# Tuning a minibinder against a GspE N-terminal domain

A tyrosine on an acidic loop marked one edge of the binding site, which continued across a nonpolar patch bordered by arginines and lysines. The target was the type II secretion system protein GspE N-terminal domain-containing protein from Marispirochaeta, and the sequence shown may be just one domain of it.

Target sequence: MKKKRVPIGKFLVARGLLSVEEERAVAEEQKNLDEDDYEAFGRIAVRKGFITAEAVKEAMKERSRLEKNA

Starting minibinder, 82 residues: MSLLLLKKLSKKQKKIIKSMKKNIRKFFKKNPEIAKELIKSLDEFVEEKYDGMSPEELEEWLDDASFEIDVSIDKAKKLLKQ

The predicted pose of the binder on its target:
Amino acid sequence: MKKKRVPIGKFLVARGLLSVEEERAVAEEQKNLDEDDYEAFGRIAVRKGFITAEAVKEAMKERSRLEKNA
Amino acid sequence: MSLLLLKKLSKKQKKIIKSMKKNIRKFFKKNPEIAKELIKSLDEFVEEKYDGMSPEELEEWLDDASFEIDVSIDKAKKLLKQ
């Protein structure tokens, strides 16, 4: 029984849409951002050219469907 | 957002919310009533989701919300340039 949401970066890796190395690079950049200039994981991944915004949106929808059916 | 909820949020969560509000106000600088309405909706979202969530869960939901808002703003900017 899950109340936790799978982080979008880990979900993208699990679906083969992002490599482990790409996920680490995005997560590291997000961690190093000035706290006043927060940027979402998916936005950084798109800006770095690793994935499209549309692919992130579709993955988020799939994650939500899996959460509902679990 | 209520003062009680502000005291319950982590420092990181507050900064994420502050950044989202900053971006909304910046985009709707000429439409301050729209910005106020969106910020009110964000505050209501946080208030609704905070109950029953761990700090880590709320951060993930805020990250998702931040992505959706920024994508929506980018889309609106493209439409306005047409």

The binder's helix 2 lay against the loop carrying that tyrosine, target Y38, while helix 4 covered the rest of the site. Each mutant was made from the running best and compared with it. All structures, and every gain, loss or lack of effect described here, were computed rather than measured.

## Mutant 1: W61Q, D63I, F67D, E68F

Together, W61Q, D63I, F67D and E68F were predicted to destabilize the complex severely, and the binder could not be placed reliably. Binder F67 had filled the patch formed by target G42, R43, A53, V56, K57 and M60. Binder D63 had hydrogen-bonded to target Q30, Y38 and the F41 backbone, while W61 rested on target R5 and E68 on target M60. Putting a charge in the nonpolar patch and a hydrocarbon at the polar site probably hurt, though no single change can be blamed.

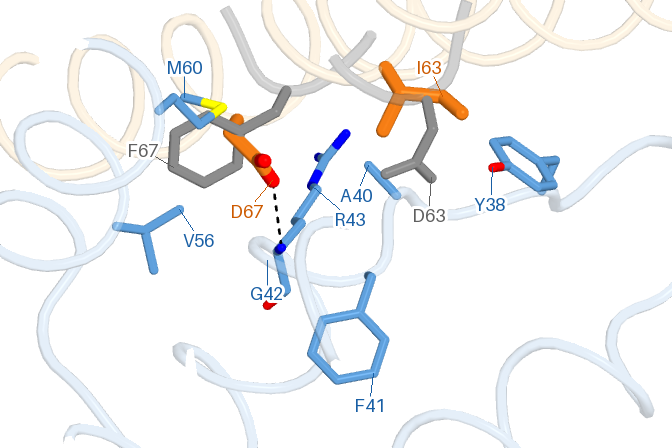
F67D and D63I near target Y38, F41, R43 and M60, with old side chains gray, new ones orange and target residues blue. Throughout, dashed lines are the polar contacts of just the one model drawn; some don't hold up in repeat predictions, and the text doesn't count them.

## Mutant 2: K15I, K40D, D64G

The combination of K15I, K40D and D64G was predicted to stabilize the complex and became the running best. On helix 2, I15 gave up the lysine's salt bridge to target E35 but packed against both E35 and Y38. Binder position 40, on helix 3, had no lasting target contact before or after.

On helix 4, G64 lost salt bridges to target R5 and R63 and only grazed M60. Meanwhile, binder K22 gained a hydrogen bond to the target's D36 backbone, and binder E60 reached target R5 and the I8 backbone. The new contacts may have outweighed the lost charge pairs.

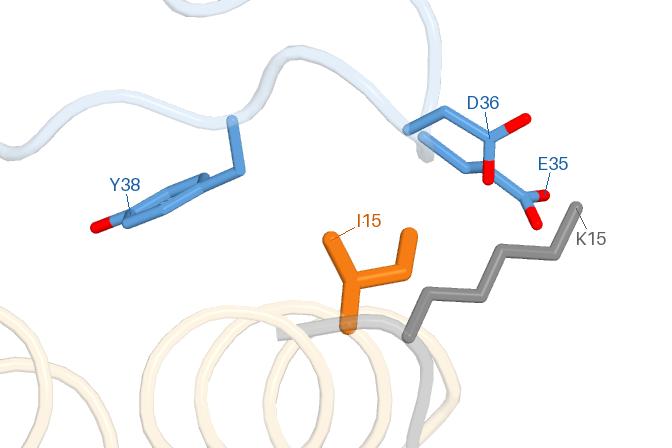
K15I beside target E35, D36 and Y38.

## Mutant 3: E60I

E60I was predicted to leave stability about the same and was not kept. The glutamate on helix 4 had packed against target R5 and P7, hydrogen-bonded to the I8 backbone and paired with R63. Isoleucine lay along target R5, V6 and P7, and binder K12 picked up target Y38. Nonpolar packing apparently made up for the polar bonds.

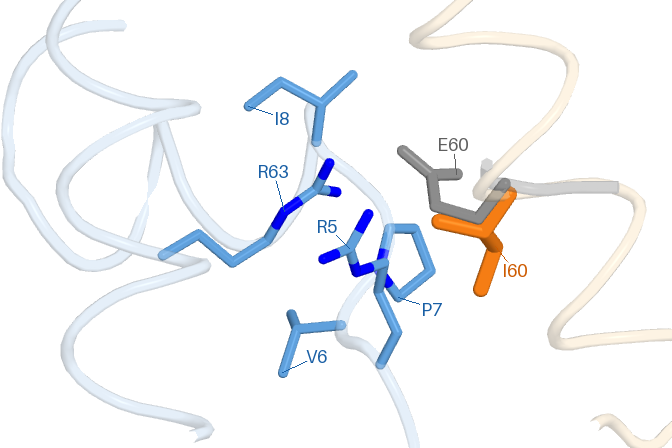
E60I with target R5, V6, P7, I8 and R63.

## Mutant 4: I15Y, E57A, D63H, D70R

I15Y, E57A, D63H and D70R were predicted to destabilize the complex greatly, leaving no trustworthy binding arrangement. Binder I15 had touched target E35 and Y38, whereas E57 had only brushed target K3 and R5. Histidine probably could not reproduce the hydrogen bonds of binder D63, and D70R put a positive charge where the aspartate had met target R43, inviting repulsion.

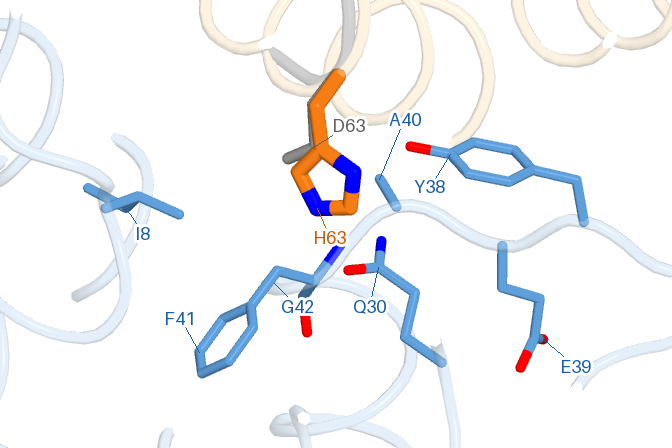
D63H, laid onto the earlier design's pose, near target Q30, Y38, A40 and F41.

## Mutant 5: I16L

A large destabilization was predicted for I16L. Both side chains packed from helix 2 onto target Y38, but other contacts disappeared: binder K18 lost its salt bridge to target D36, S19 its packing on target Y38, and E60 its packing on target R63. Leucine differs from isoleucine only in where it branches, so the exact shape here may help seat the binder.

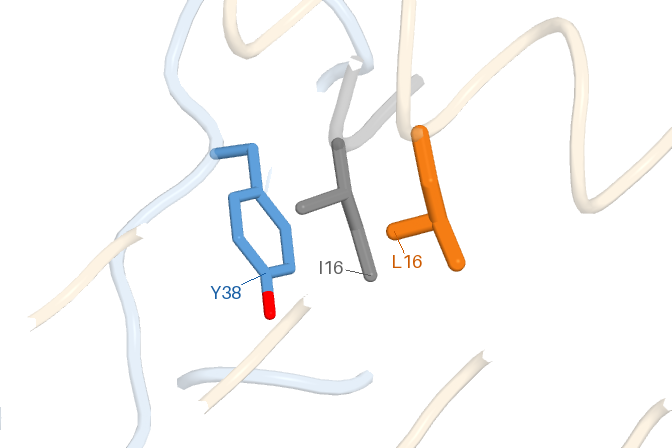
I16L against target Y38.

## Mutant 6: D74P

D74P was predicted to destabilize the complex strongly. The aspartate had formed a salt bridge with target R43, whereas proline made no persistent contact. Proline also lacks the backbone hydrogen that a helix needs, so distortion of helix 4 may have added to the cost.

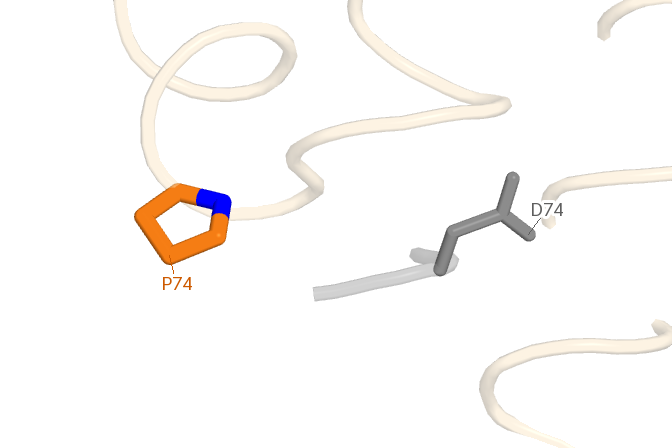
D74P, with the old binder laid onto the new pose and no target residue close enough to draw.

## Mutant 7: D63F

On its own, D63F was predicted to destabilize the complex severely, and no dependable pose emerged. The aspartate had sat against target A40 while accepting hydrogen bonds from Q30, Y38 and the F41 backbone. A bulky phenyl ring cannot replace those bonds. This isolated change suggested that binder D63 was an anchor, consistent with mutants 1 and 4.

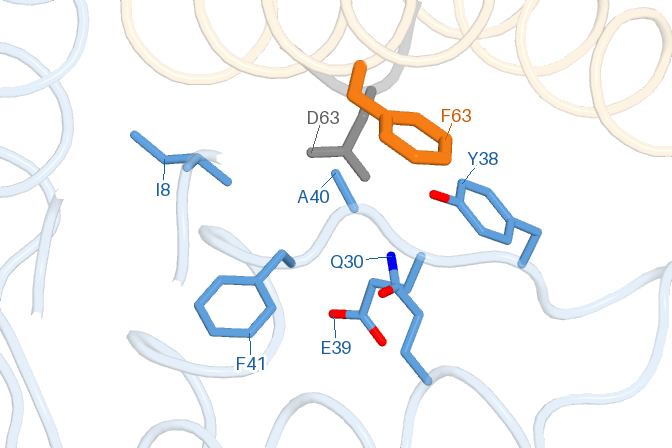
D63F among target Q30, Y38, A40 and F41.

## Mutant 8: S19Y, E60W, G64M

S19Y, E60W and G64M together were predicted to destabilize the complex greatly. Binder Y19 still met target Y38, M64 packed on target M60, and E57 gained packing on target R5. Binder W60 covered target R5, V6 and P7 but lost the glutamate's polar bonds. Mutant 3 had tolerated that loss, so the contacts do not readily explain the result, although the combined bulk may have strained the fit.

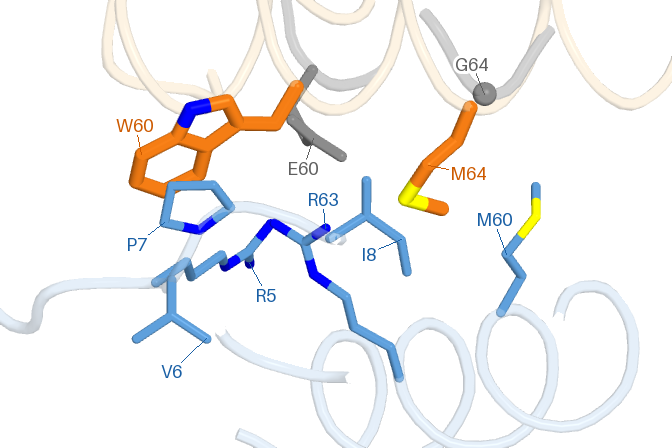
E60W and G64M near target R5, P7, M60 and R63.

## Mutant 9: E68L

E68L was predicted to stabilize the complex and was carried forward. Glutamate at this helix 4 position had touched target M60, and leucine reached K57 as well. Methionine and the hydrocarbon stem of lysine offer a greasy surface, which probably suited leucine better than a carboxylate that prefers water.

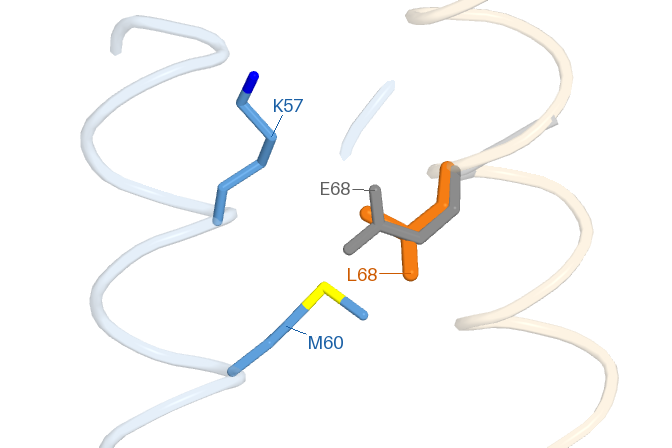
E68L beside target K57 and M60.

## Mutant 10: G64D

The reversion G64D was predicted to be roughly neutral, so glycine stayed. Aspartate recovered its salt bridges to target R5 and R63 and its packing on M60. However, binder E60 lost its packing on target R5, its hydrogen bond to I8 and its salt bridge to R63. The two acidic side chains seemed to compete for the same arginines.

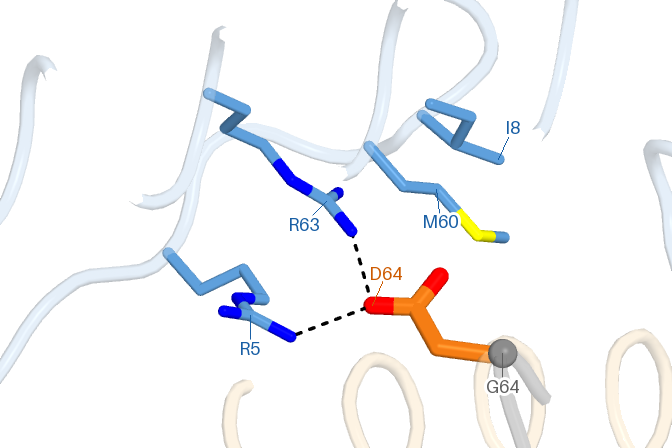
G64D with target R5, I8, M60 and R63.

## Mutant 11: I15V, S19A, K22R, D70G

Combining I15V, S19A, K22R and D70G was predicted to destabilize the complex. Binder V15 still touched target E35 and Y38, A19 remained on target Y38, and R22 kept the bond to the target's D36 backbone while adding packing there. Binder G70 met target R43 through a backbone hydrogen bond in place of side-chain packing. Smaller side chains may have loosened the fit, but the contacts showed no clear culprit.

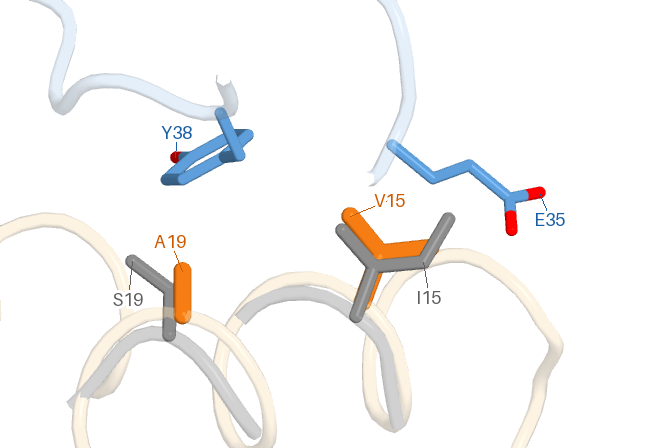
I15V and S19A next to target E35 and Y38.

## Mutant 12: K11Y, I16M, D74W

The mutant carrying K11Y, I16M and D74W was predicted to form a less stable complex. On helix 2, Y11 replaced a salt bridge to target E35 with a hydrogen bond, and M16 stayed on target Y38. Binder W74 lost the salt bridge to target R43 and found no steady substitute. Either the missing charge pairs or the altered shape at position 16 could have been responsible.

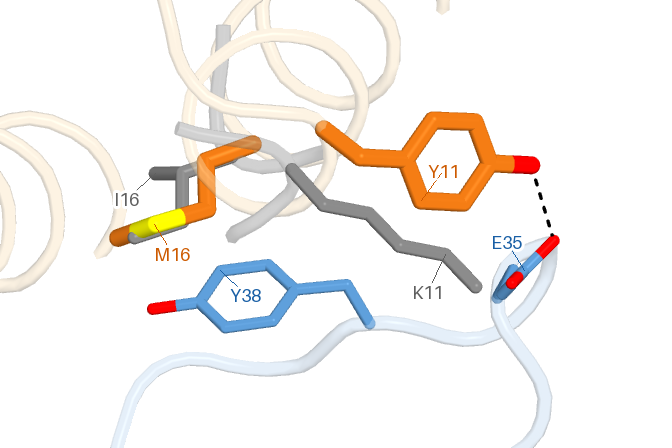
K11Y and I16M facing target E35 and Y38.

## Mutant 13: K22R

K22R alone had no appreciable effect on predicted stability and was not adopted. Arginine preserved the positive charge and the hydrogen bond to the target's D36 backbone. It added packing on D36, and the backbone of binder M53 bonded to target K2, without evident benefit. This made K22R an unlikely sole cause of the loss in mutant 11.

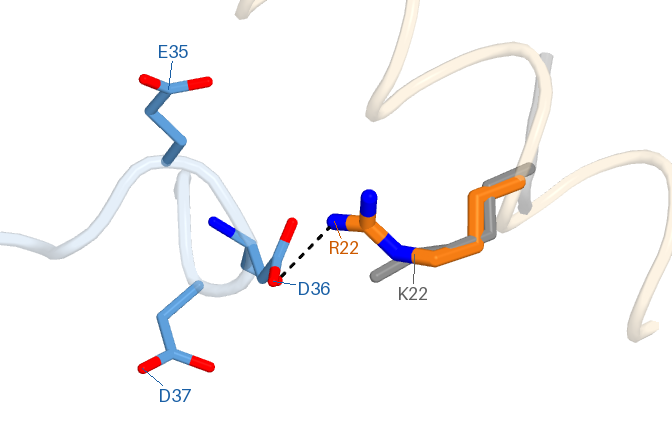
K22R near target E35, D36 and D37.

## Mutant 14: K18E, D63F, S66G

K18E, D63F and S66G were predicted to destabilize the complex severely, leaving the binder's position uncertain. Binder K18 had only skimmed target D36, as S66 had target Y38 and A40. D63F had done similar damage alone, so losing the aspartate's hydrogen bonds was the simplest explanation.

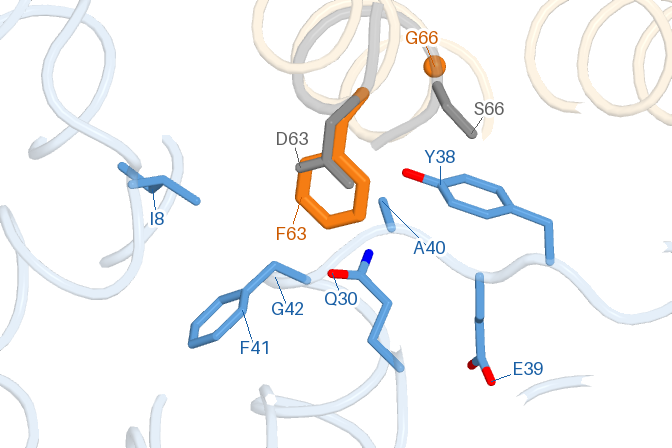
D63F and S66G, laid onto the earlier design's pose, near target Q30, Y38, A40 and F41.

## Mutant 15: N23D, E60Y, G64D, D70G

N23D, E60Y, G64D and D70G were predicted to stabilize the complex, and all entered the running best. Binder Y60 lay on target R5 and P7, while D64 regained its salt bridges to target R5 and R63 and its packing on M60. The backbone of binder G70 bonded to target R43, and position 23 remained without a steady partner. Binder E57 and W61 gained packing on target K4 and R5, respectively.

G64D alone had been neutral. Tyrosine at position 60 may have relieved the competition between acidic side chains, although no mutant isolated that pairing.

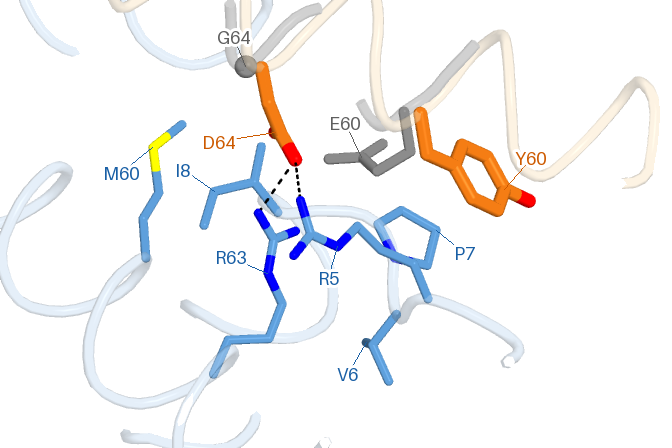
E60Y and G64D beside target R5, P7, M60 and R63.

## Mutant 16: M53K

M53K was predicted to stabilize the complex and was kept. Methionine in this binder loop had just brushed target M1, and lysine made no lasting contact. Binder I15 also lost its packing on target Y38, and S19 its hydrogen bond to that residue's backbone. The contacts therefore do not explain the gain.

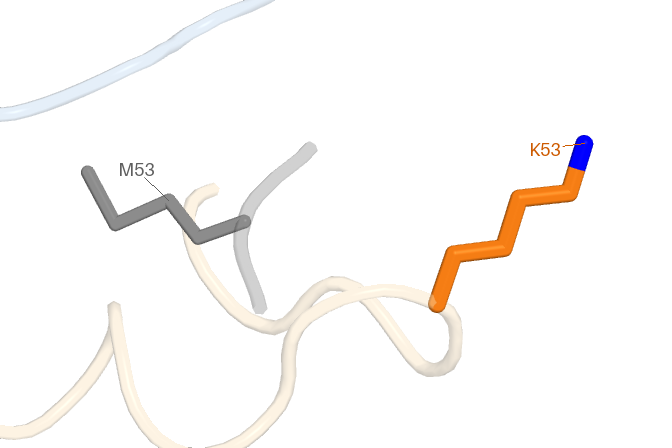
M53K, with the old binder laid onto the new pose and no target residue near enough to show.

## Mutant 17: L9F, K12Q, S19A, S66H

Together, L9F, K12Q, S19A and S66H were predicted to destabilize the complex. Binder F9, in a loop, found no steady partner. Binder Q12 hydrogen-bonded to target Y38, A19 and I15 packed on it, and H66 spread over target Y38, E39 and A40. Yet binder D63 lost its hydrogen bond to target Y38, as did G70 to target R43. The added contacts may have displaced more valuable ones.

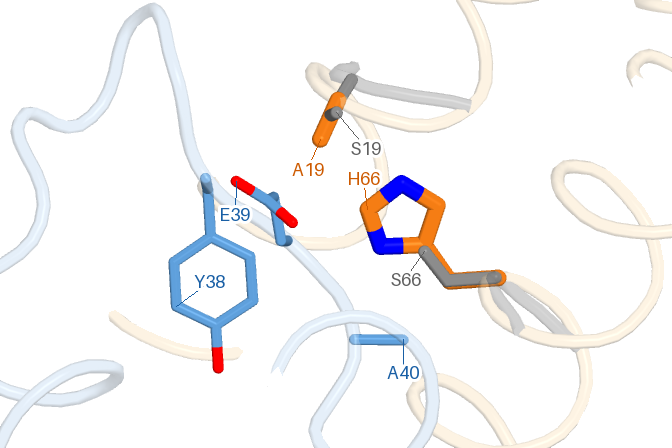
S66H and S19A around target Y38, E39 and A40.

## Mutant 18: Y60E, L68Y, I69V

Y60E, L68Y and I69V were predicted to destabilize the complex, so the running best stood. Binder E60 still touched target R5 and P7, Y68 met target K57 and M60, and position 69 stayed off the interface. Binder E57 lost its bond to the target's R5 backbone, while S19 regained one to the target's Y38 backbone. Renewed competition between binder E60 and D64 was plausible, but so was a poorer fit at position 68.

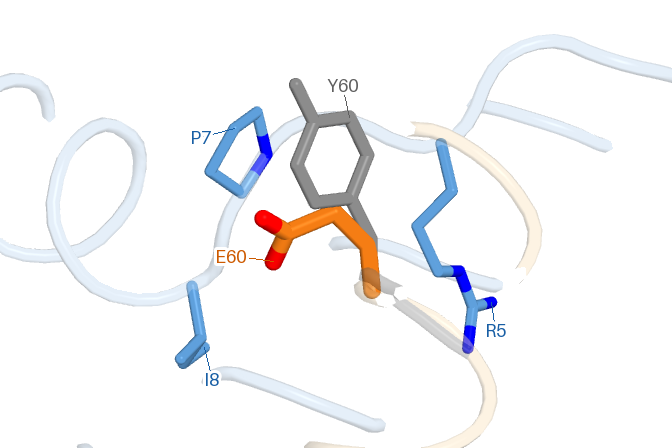
Y60E near target R5, P7 and I8.

## The resulting design

Mutant 16 was the overall best, with a complex predicted to be far more stable than the starting one. It carried K15I, N23D, K40D, M53K, E60Y, E68L and D70G, with position 64 back to aspartate.

Final sequence: MSLLLLKKLSKKQKIIIKSMKKDIRKFFKKNPEIAKELIDSLDEFVEEKYDGKSPEELEYWLDDASFLIGVSIDKAKKLLKQ

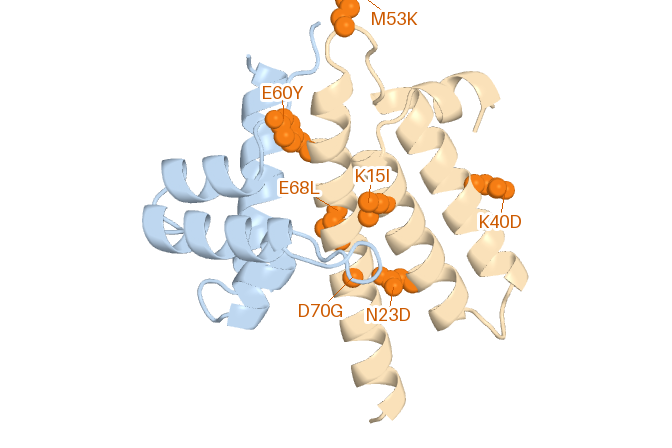
The whole final complex, with the target pale blue, the binder pale orange and side chains that differ from the start as orange spheres.

## What this target wants from a binder

On helix 4, the predictions favored an aspartate at position 63 to bond with target Q30, Y38 and the F41 backbone. They also favored leucine at 68 against target M60 and aspartate at 74 opposite target R43. Binder F67 filled the nonpolar patch in both the starting and final designs, though it was never changed alone. Around target R5, P7 and R63, the best design paired tyrosine at 60 with aspartate at 64, alongside W61.

On helix 2, the predictions favored isoleucine at 16 against target Y38, with even leucine disfavored. The best design also held a small serine at 19 beside that tyrosine, with K11 and I15 facing target E35.

The predictions argued against replacing binder D63, putting proline at 74 and, less certainly, placing a charge at 67 or enlarging several interface side chains at once. Extra contacts alone did not reliably improve predicted stability.